Designing a minibinder against a Zunongwangia DUF4174 domain-containing protein

Target sequence: MKFLAITILSIMALGNMNAQDNDSYLWENRLVLMLTNSIENSDFKEQLGEFRNKEEELEDRKIVVYQVTPKKYATGISDTPDWNKGDNFYEKFKKSNTPFEIILIGLDGGTKMRKKEFIPADEIFEKIDSMPLRRAELNALKKS

Starting binder sequence: SSISFEEMLRMLRENPELAKQFERALKNFPEYIRKLRGDPKGLEEFIVMVFKAMLEELEEAKQ

This is the structural model for those sequences.
Amino acid sequence: MKFLAITILSIMALGNMNAQDNDSYLWENRLVLMLTNSIENSDFKEQLGEFRNKEEELEDRKIVVYQVTPKKYATGISDTPDWNKGDNFYEKFKKSNTPFEIILIGLDGGTKMRKKEFIPADEIFEKIDSMPLRRAELNALKKS
Amino acid sequence: SSISFEEMLRMLRENPELAKQFERALKNFPEYIRKLRGDPKGLEEFIVMVFKAMLEELEEAKQ
């Protein structure tokens, strides 16, 4: 029984499954959504600048950054991203009528932080580093 | 309290959606799992630890 169970779990853990559009980020990436009514908004610009030169810290924590306006969205931290039209991320995730809102979505798909103003990147990183799976990852690295 | 390896296996057999999520959660640790292949007891303990961490994150989402 134990040997068979370990073999099954090892196969499942090593298996390569194609990502599906639905729930494609669950247990693979955390999301940071920067929701702005305008790309000229000062909190949005400051937040985008805060992530500048933090690419390694973002990648280490498997964070995908979304830039979101009412009509378009993009991934990444570029000042000039490739915009996509037609997705209702803004309407889906914005909970206030303020000009800017930033959200952290955890590996489980749940909202972990929500702020109506600029957040230092280290505050986001510290929140992630306190989460159970991140703590497990950091402990595993210490033992290697 | 703590979840045993057998209890974990029972929960996974009874809940295919939880098993799917656990498989994805385990993919965050490929190098460490590979390192433990020569240590069956250590691998078992690590797998249970990851399962508990996943459940803890899911429970927090209910808040």

All structures and effects on binding described here come from computational prediction, not from laboratory measurement.

Round 1. Q: What does L to Y at position 26, in the binder's second helix, do? A: Predicted binding is reduced, and the starting design remains the baseline. L26 has no steady partner, whereas the larger tyrosine reaches target M12. The binder shifts, and its N28 settles against target K62. These added contacts do not explain the decline.

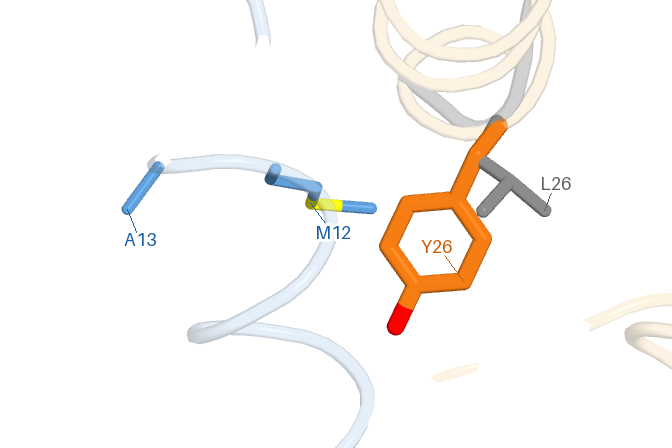
L to Y at binder position 26 near target M12 and A13, with the old side chain gray, the new one orange and target residues blue. These views use one predicted model apiece and draw its polar contacts as dashes; only those that persist from model to model count as bonds in the text.

Round 2. Q: What about A to V at position 25, in the same helix? A: The variant scores above the baseline and replaces it. Alanine touches target W27, while valine spans both W27 and L133. The pose shifts, and binder F29 gives up its own contact with L133. The branched, nonpolar side chain probably fills the space between these hydrophobic target residues better.

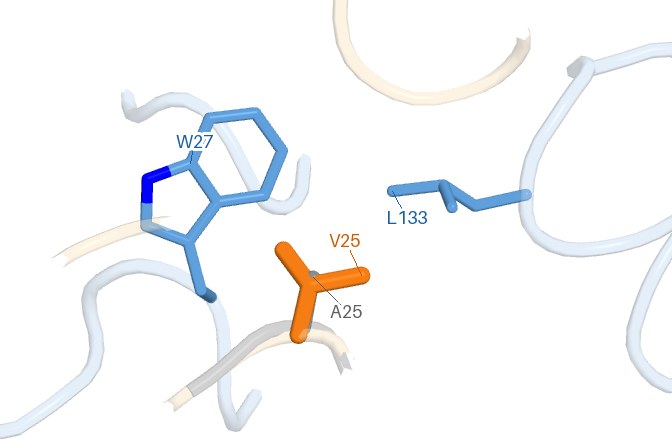
A to V at binder position 25 beside target W27 and L133, with the old binder laid onto the new pose.

Round 3. Q: How does the binder respond to Q to H at position 21, F to A at position 29 and K to I at position 35? A: It ranks far worse, and the baseline stays. In the baseline, Q21 of helix 2 lies against target W27 and hydrogen-bonds to it, F29 in the following loop covers target A136 and E137, and K35 of helix 3 touches target S144. The variant cannot be placed reliably. Losing the hydrogen bond or the aromatic ring could matter, but the mutations cannot be judged separately.

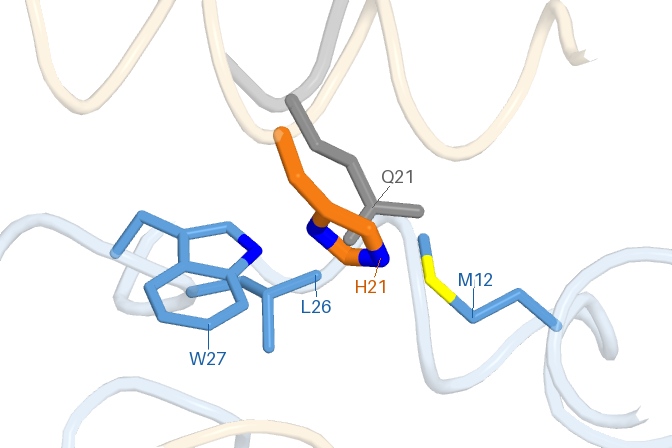
Q to H at binder position 21 near target M12, L26 and W27, with the variant laid onto the earlier pose.

Round 4. Q: What follows from E to N at position 57, in the binder's fourth helix? A: Predicted binding is sharply reduced, so the baseline is kept. E57 rests against target P132 and L133 and hydrogen-bonds to the L133 backbone. With asparagine, no dependable binding arrangement emerges. The shorter, uncharged side chain may be unable to combine that reach with that hydrogen bond.

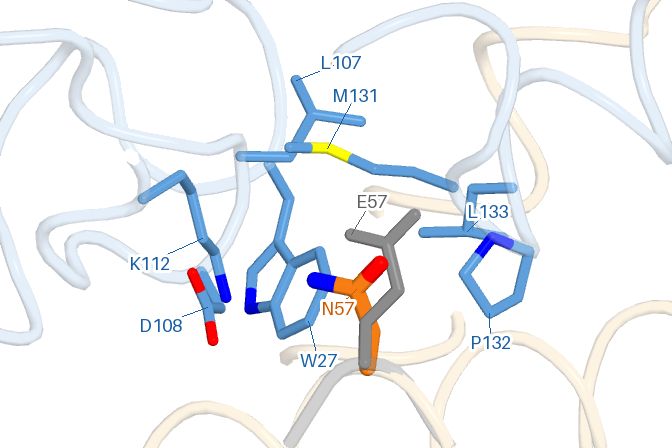
E to N at binder position 57 near target K112, P132 and L133, with the variant laid onto the earlier pose.

Round 5. Q: And A to G at position 53, a turn earlier in that helix? A: This mutation is expected to reduce affinity and is dropped. The alanine methyl group sits against target P132 and L133, which glycine only grazes. The binder shifts, gaining a backbone hydrogen bond between its E57 and target K112 and a salt bridge between its E60 and target K127. These apparently cannot offset the lost nonpolar contact, and glycine may also loosen the helix.

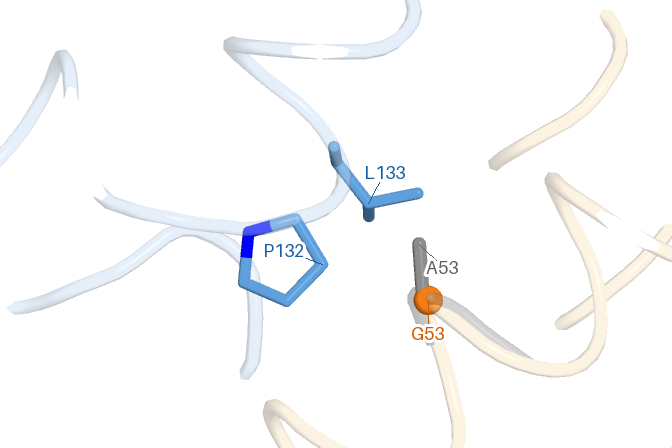
A to G at binder position 53 beside target P132 and L133, with the old binder laid onto the new pose.

Round 6. Q: What comes of combining S to N at position 2, K to R at position 20 and L to I at position 58? A: Predicted binding is essentially unchanged, and the baseline stands. Binder positions 2, near the chain's start, and 20, in helix 2, have no lasting target contact before or after. Although the pose moves, I58 in helix 4 meets target W27 as leucine does, suggesting that either hydrophobic shape fits.

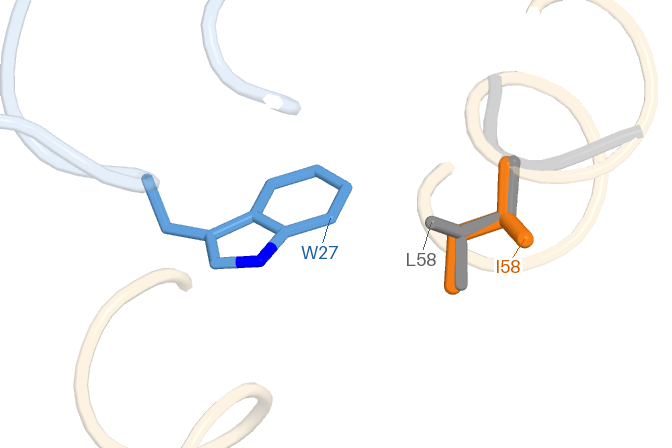
L to I at binder position 58 beside target W27, with the old binder laid onto the new pose.

Round 7. Q: How do F to Y at position 29, A to G at position 53 and M to A at position 54 fare together? A: The variant scores far below the baseline and is discarded. Binder F29 normally contacts target A136 and E137, A53 contacts target P132 and L133, and M54 in helix 4 contacts target W27. After the mutations, the binder's placement is uncertain. G53 is already unfavorable alone, and trimming methionine or adding a hydroxyl to the ring may compound the loss.

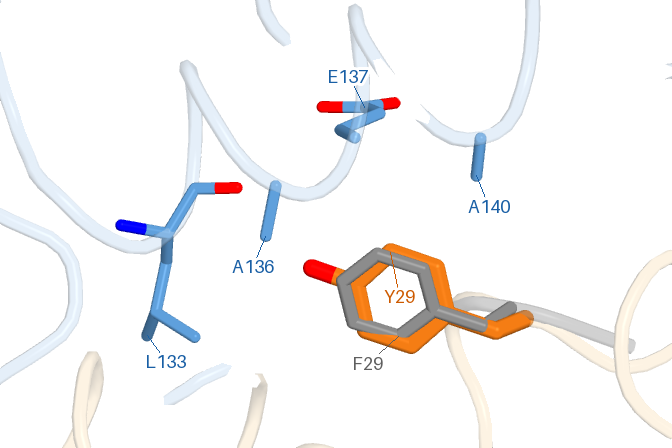
F to Y at binder position 29 near target L133, A136, E137 and A140, with the variant laid onto the earlier pose.

Round 8. Q: What is the effect of Y to Q at position 32, in the binder's third helix? A: Predicted binding is improved, making this the new baseline. Tyrosine lies against target A140 and K143, while glutamine keeps only A140. As the binder shifts, its F5 meets target L4 and its E60 meets target P132. The slimmer side chain may let the whole binder seat better.

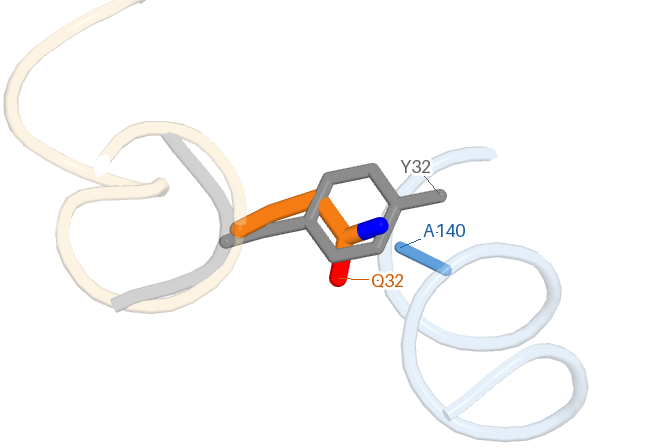
Y to Q at binder position 32 beside target A140, with the old binder laid onto the new pose.

Round 9. Q: What happens with A to F at position 19, R to W at position 37 and E to V at position 57? A: The design ranks far worse and is not kept. Binder A19 in helix 2 and R37 in helix 3 only brush target G15 and M1, respectively, whereas E57 lies against target P132 and L133 and bonds to the L133 backbone. The variant finds no reliable position. Valine's side chain cannot hydrogen-bond, so losing E57 is a plausible cause, as in round 4, though the bulky aromatics may contribute.

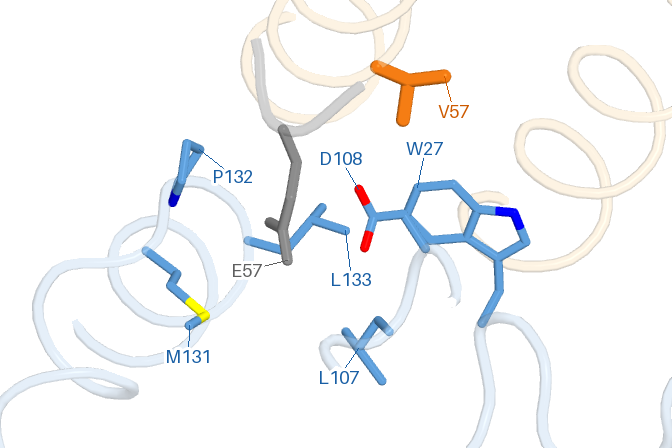
E to V at binder position 57 near target M131, P132 and L133, with the variant laid onto the earlier pose.

Round 10. Q: What does K to R at position 27, in the binder's second helix, do? A: The variant scores about level with the baseline, which is retained. Lysine has no steady partner, while arginine forms a salt bridge with target E28. Binder F5 moves from target L4 to T7, and binder K20 and F22 reach target G15 and I11, respectively. The salt bridge may add little because binder R24 already pairs with E28.

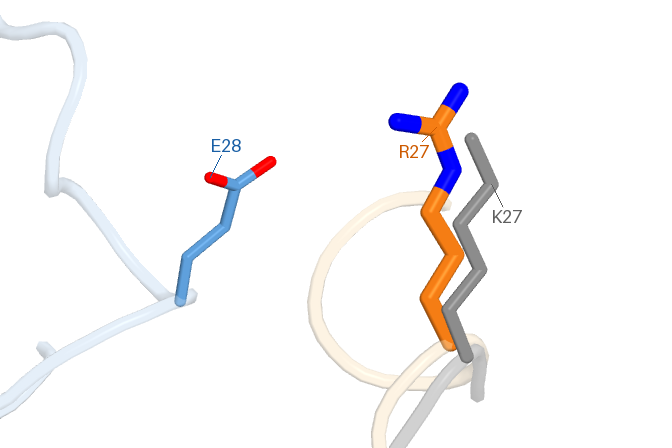
K to R at binder position 27 beside target E28.

Round 11. Q: And R to E at position 24, a turn earlier? A: Predicted binding is greatly reduced, and the baseline holds. Binder R24 hydrogen-bonds to the backbone of target D23, S24 and L26, leans on L26, and forms a salt bridge with target E28. With glutamate, no convincing complex is predicted. It cannot donate hydrogen bonds to backbone carbonyls, and its negative charge is likely repelled by this acidic loop.

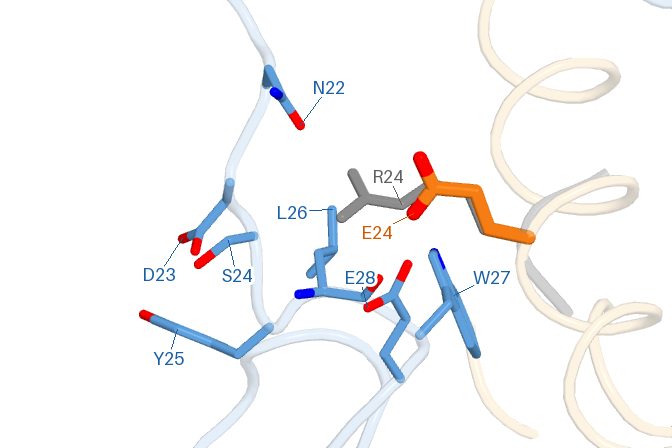
R to E at binder position 24 near target D23, S24, L26 and E28, with the variant laid onto the earlier pose.

Round 12. Q: How does the binder take A to I at position 19, N to R at position 28 and E to S at position 56? A: It ranks worse, leaving the baseline in place. Binder position 19 trades a glancing contact with target G15 for one with L14, and position 56 in helix 4 still touches target P132. At the end of helix 2, N28 hydrogen-bonds to target K62 and the W27 backbone. Arginine loses K62 but keeps W27 and reaches the target's E28 backbone, L107 and E137, forming a salt bridge with the last. It also approaches the like-charged target R30.

Elsewhere, binder R24 loses its salt bridge but meets target W27, binder F29 takes over target A140 from Q32 and F46, and binder K35 bonds to the target K143 backbone. Repulsion and the lost salt bridge may outweigh the gains, but no mutation is isolated.

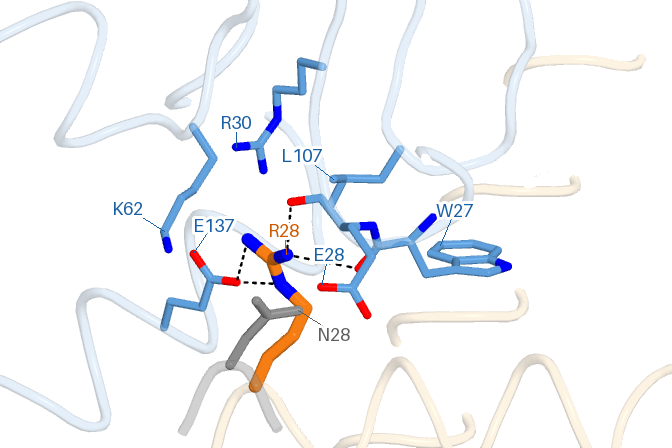
N to R at binder position 28 among target W27, E28, R30, K62, L107 and E137.

Round 13. Q: What results from K to R at position 20, K to R at position 27 and A to S at position 61? A: The combination is expected to enhance affinity and becomes the baseline. Binder K20 only skims the target, whereas R20 lies along target N18, bonds to its backbone and forms a salt bridge with target D21. R27 merely grazes target E28. Near the end of helix 4, serine's hydroxyl turns alanine's faint contacts with target D108 and K112 into hydrogen bonds. R27 alone makes little difference in round 10, so R20 and S61 are the likelier contributors, though neither is tested alone.

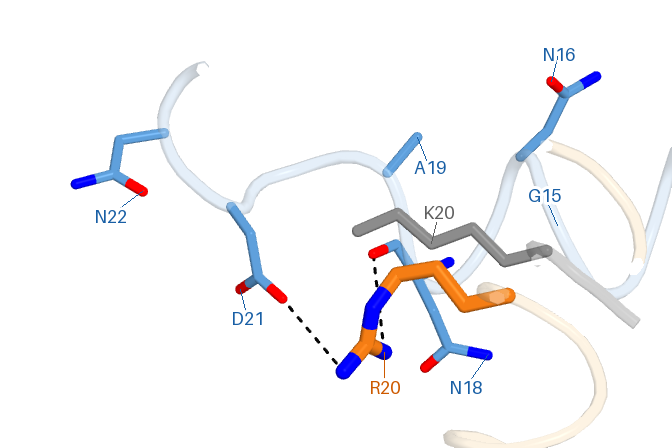
K to R at binder position 20 near target N18, A19, D21 and N22.

Round 14. Q: What about E to A at position 23, in the binder's second helix? A: Predicted binding is about the same, and the baseline is kept. Both side chains make only slight contact with target G15, so the glutamate's charge seems dispensable.

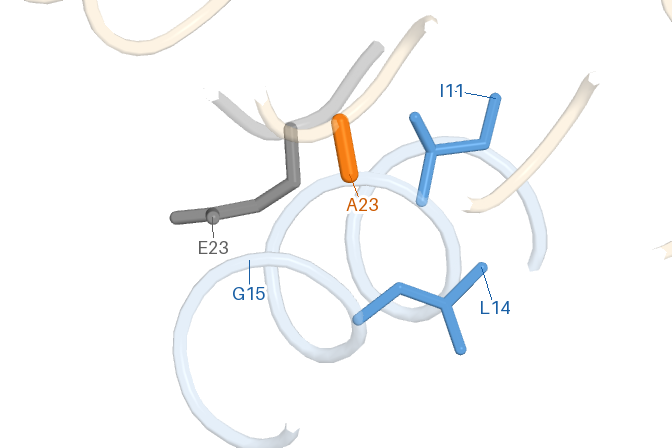
E to A at binder position 23 near target I11, L14 and G15.

Round 15. Q: And R to A at position 37, in the binder's third helix? A: The variant ranks alongside the baseline and is not adopted. Arginine has no persistent partner here, and alanine just brushes target M1, consistent with a position on the fringe of the interface.

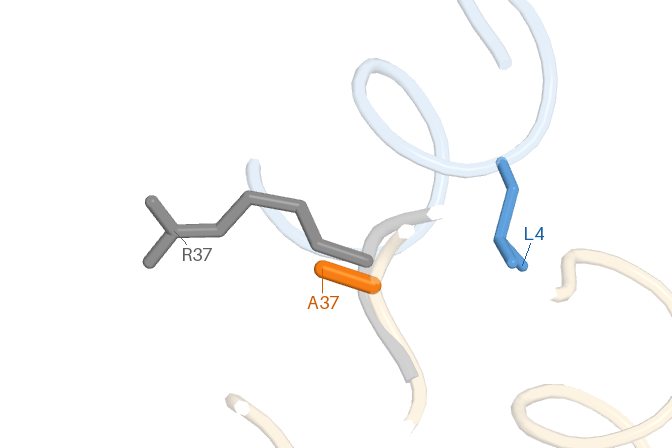
R to A at binder position 37 near target L4.

Round 16. Q: What does F to Y at position 5, in the binder's first helix, do? A: Predicted binding is effectively unchanged, so the baseline stays. Phenylalanine rests on target T7, which tyrosine only skims. Binder R20 no longer lies along target N18, and binder F29 loses the contact with target L133 that it has regained in this baseline. These contacts seem to carry little weight.

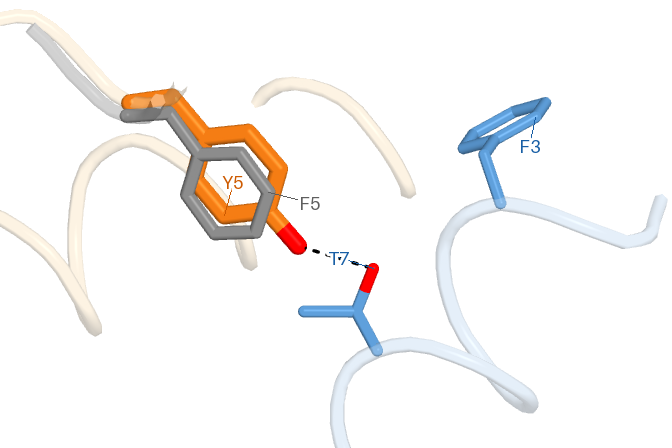
F to Y at binder position 5 near target F3 and T7.

Round 17. Q: How do V to I at position 25, Q to R at position 32 and E to R at position 44 fare together? A: The variant scores far below the baseline and is set aside. Binder I25 keeps valine's contacts with target W27 and L133. R32 leaves target A140 to lie against K143 and bond to its backbone, while position 44 in helix 4 has no steady partner either way. Binder F29 exchanges target L133 for A140, R20 stops leaning on target N18, and K35 bonds to the target S144 backbone. These changes do not clearly explain so large a drop or single out a mutation.

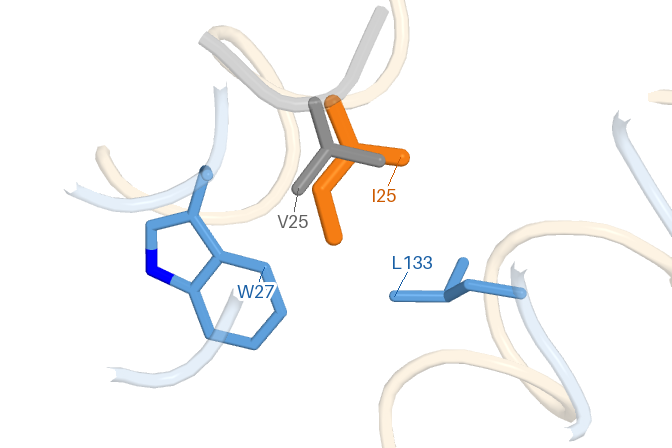
V to I at binder position 25 beside target W27 and L133.

The best design comes from round 13 and ranks far better than the start, with a confidently predicted interface. It carries V25, Q32, R20, R27 and S61.

Final binder sequence: SSISFEEMLRMLRENPELARQFERVLRNFPEQIRKLRGDPKGLEEFIVMVFKAMLEELEESKQ

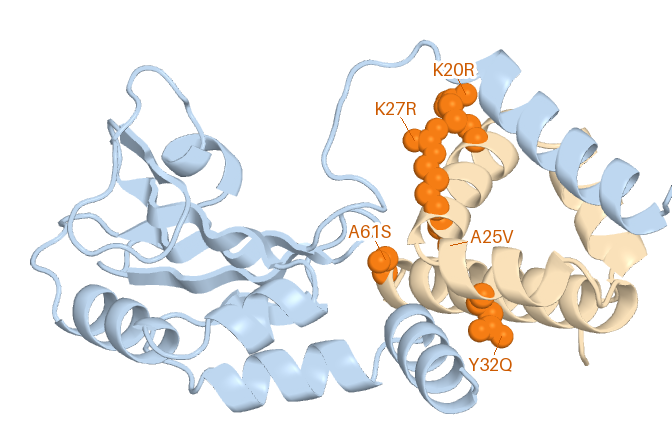
The final complex, with the target pale blue, the binder pale orange and side chains that differ from the start as orange spheres.

What does this target want from a binder? The predictions favor nonpolar cover over target W27, P132 and L133. Valine suits binder position 25 better than alanine, and alanine suits position 53 better than glycine. Binder M54 and L58 also meet W27, while F29 extends the cover to target A136 and E137.

Around this patch, the predictions favor specific polar side chains. Binder position 24 calls for arginine, facing the target's loop backbone and E28, and position 57 for glutamate, reaching the target L133 backbone. Glutamine is preferred to tyrosine at position 32. Binder Q21 and N28 hydrogen-bond to target W27, R20 pairs with target D21, and S61 bonds to target D108 and K112, although their individual contributions remain untested.

The predictions disfavor a negative charge at binder position 24, a shorter replacement for E57, glycine at 53 and tyrosine at 26. Positions 5, 23, 27 and 37 tolerate the mutations tried, and extra contacts alone do not guarantee better predicted binding.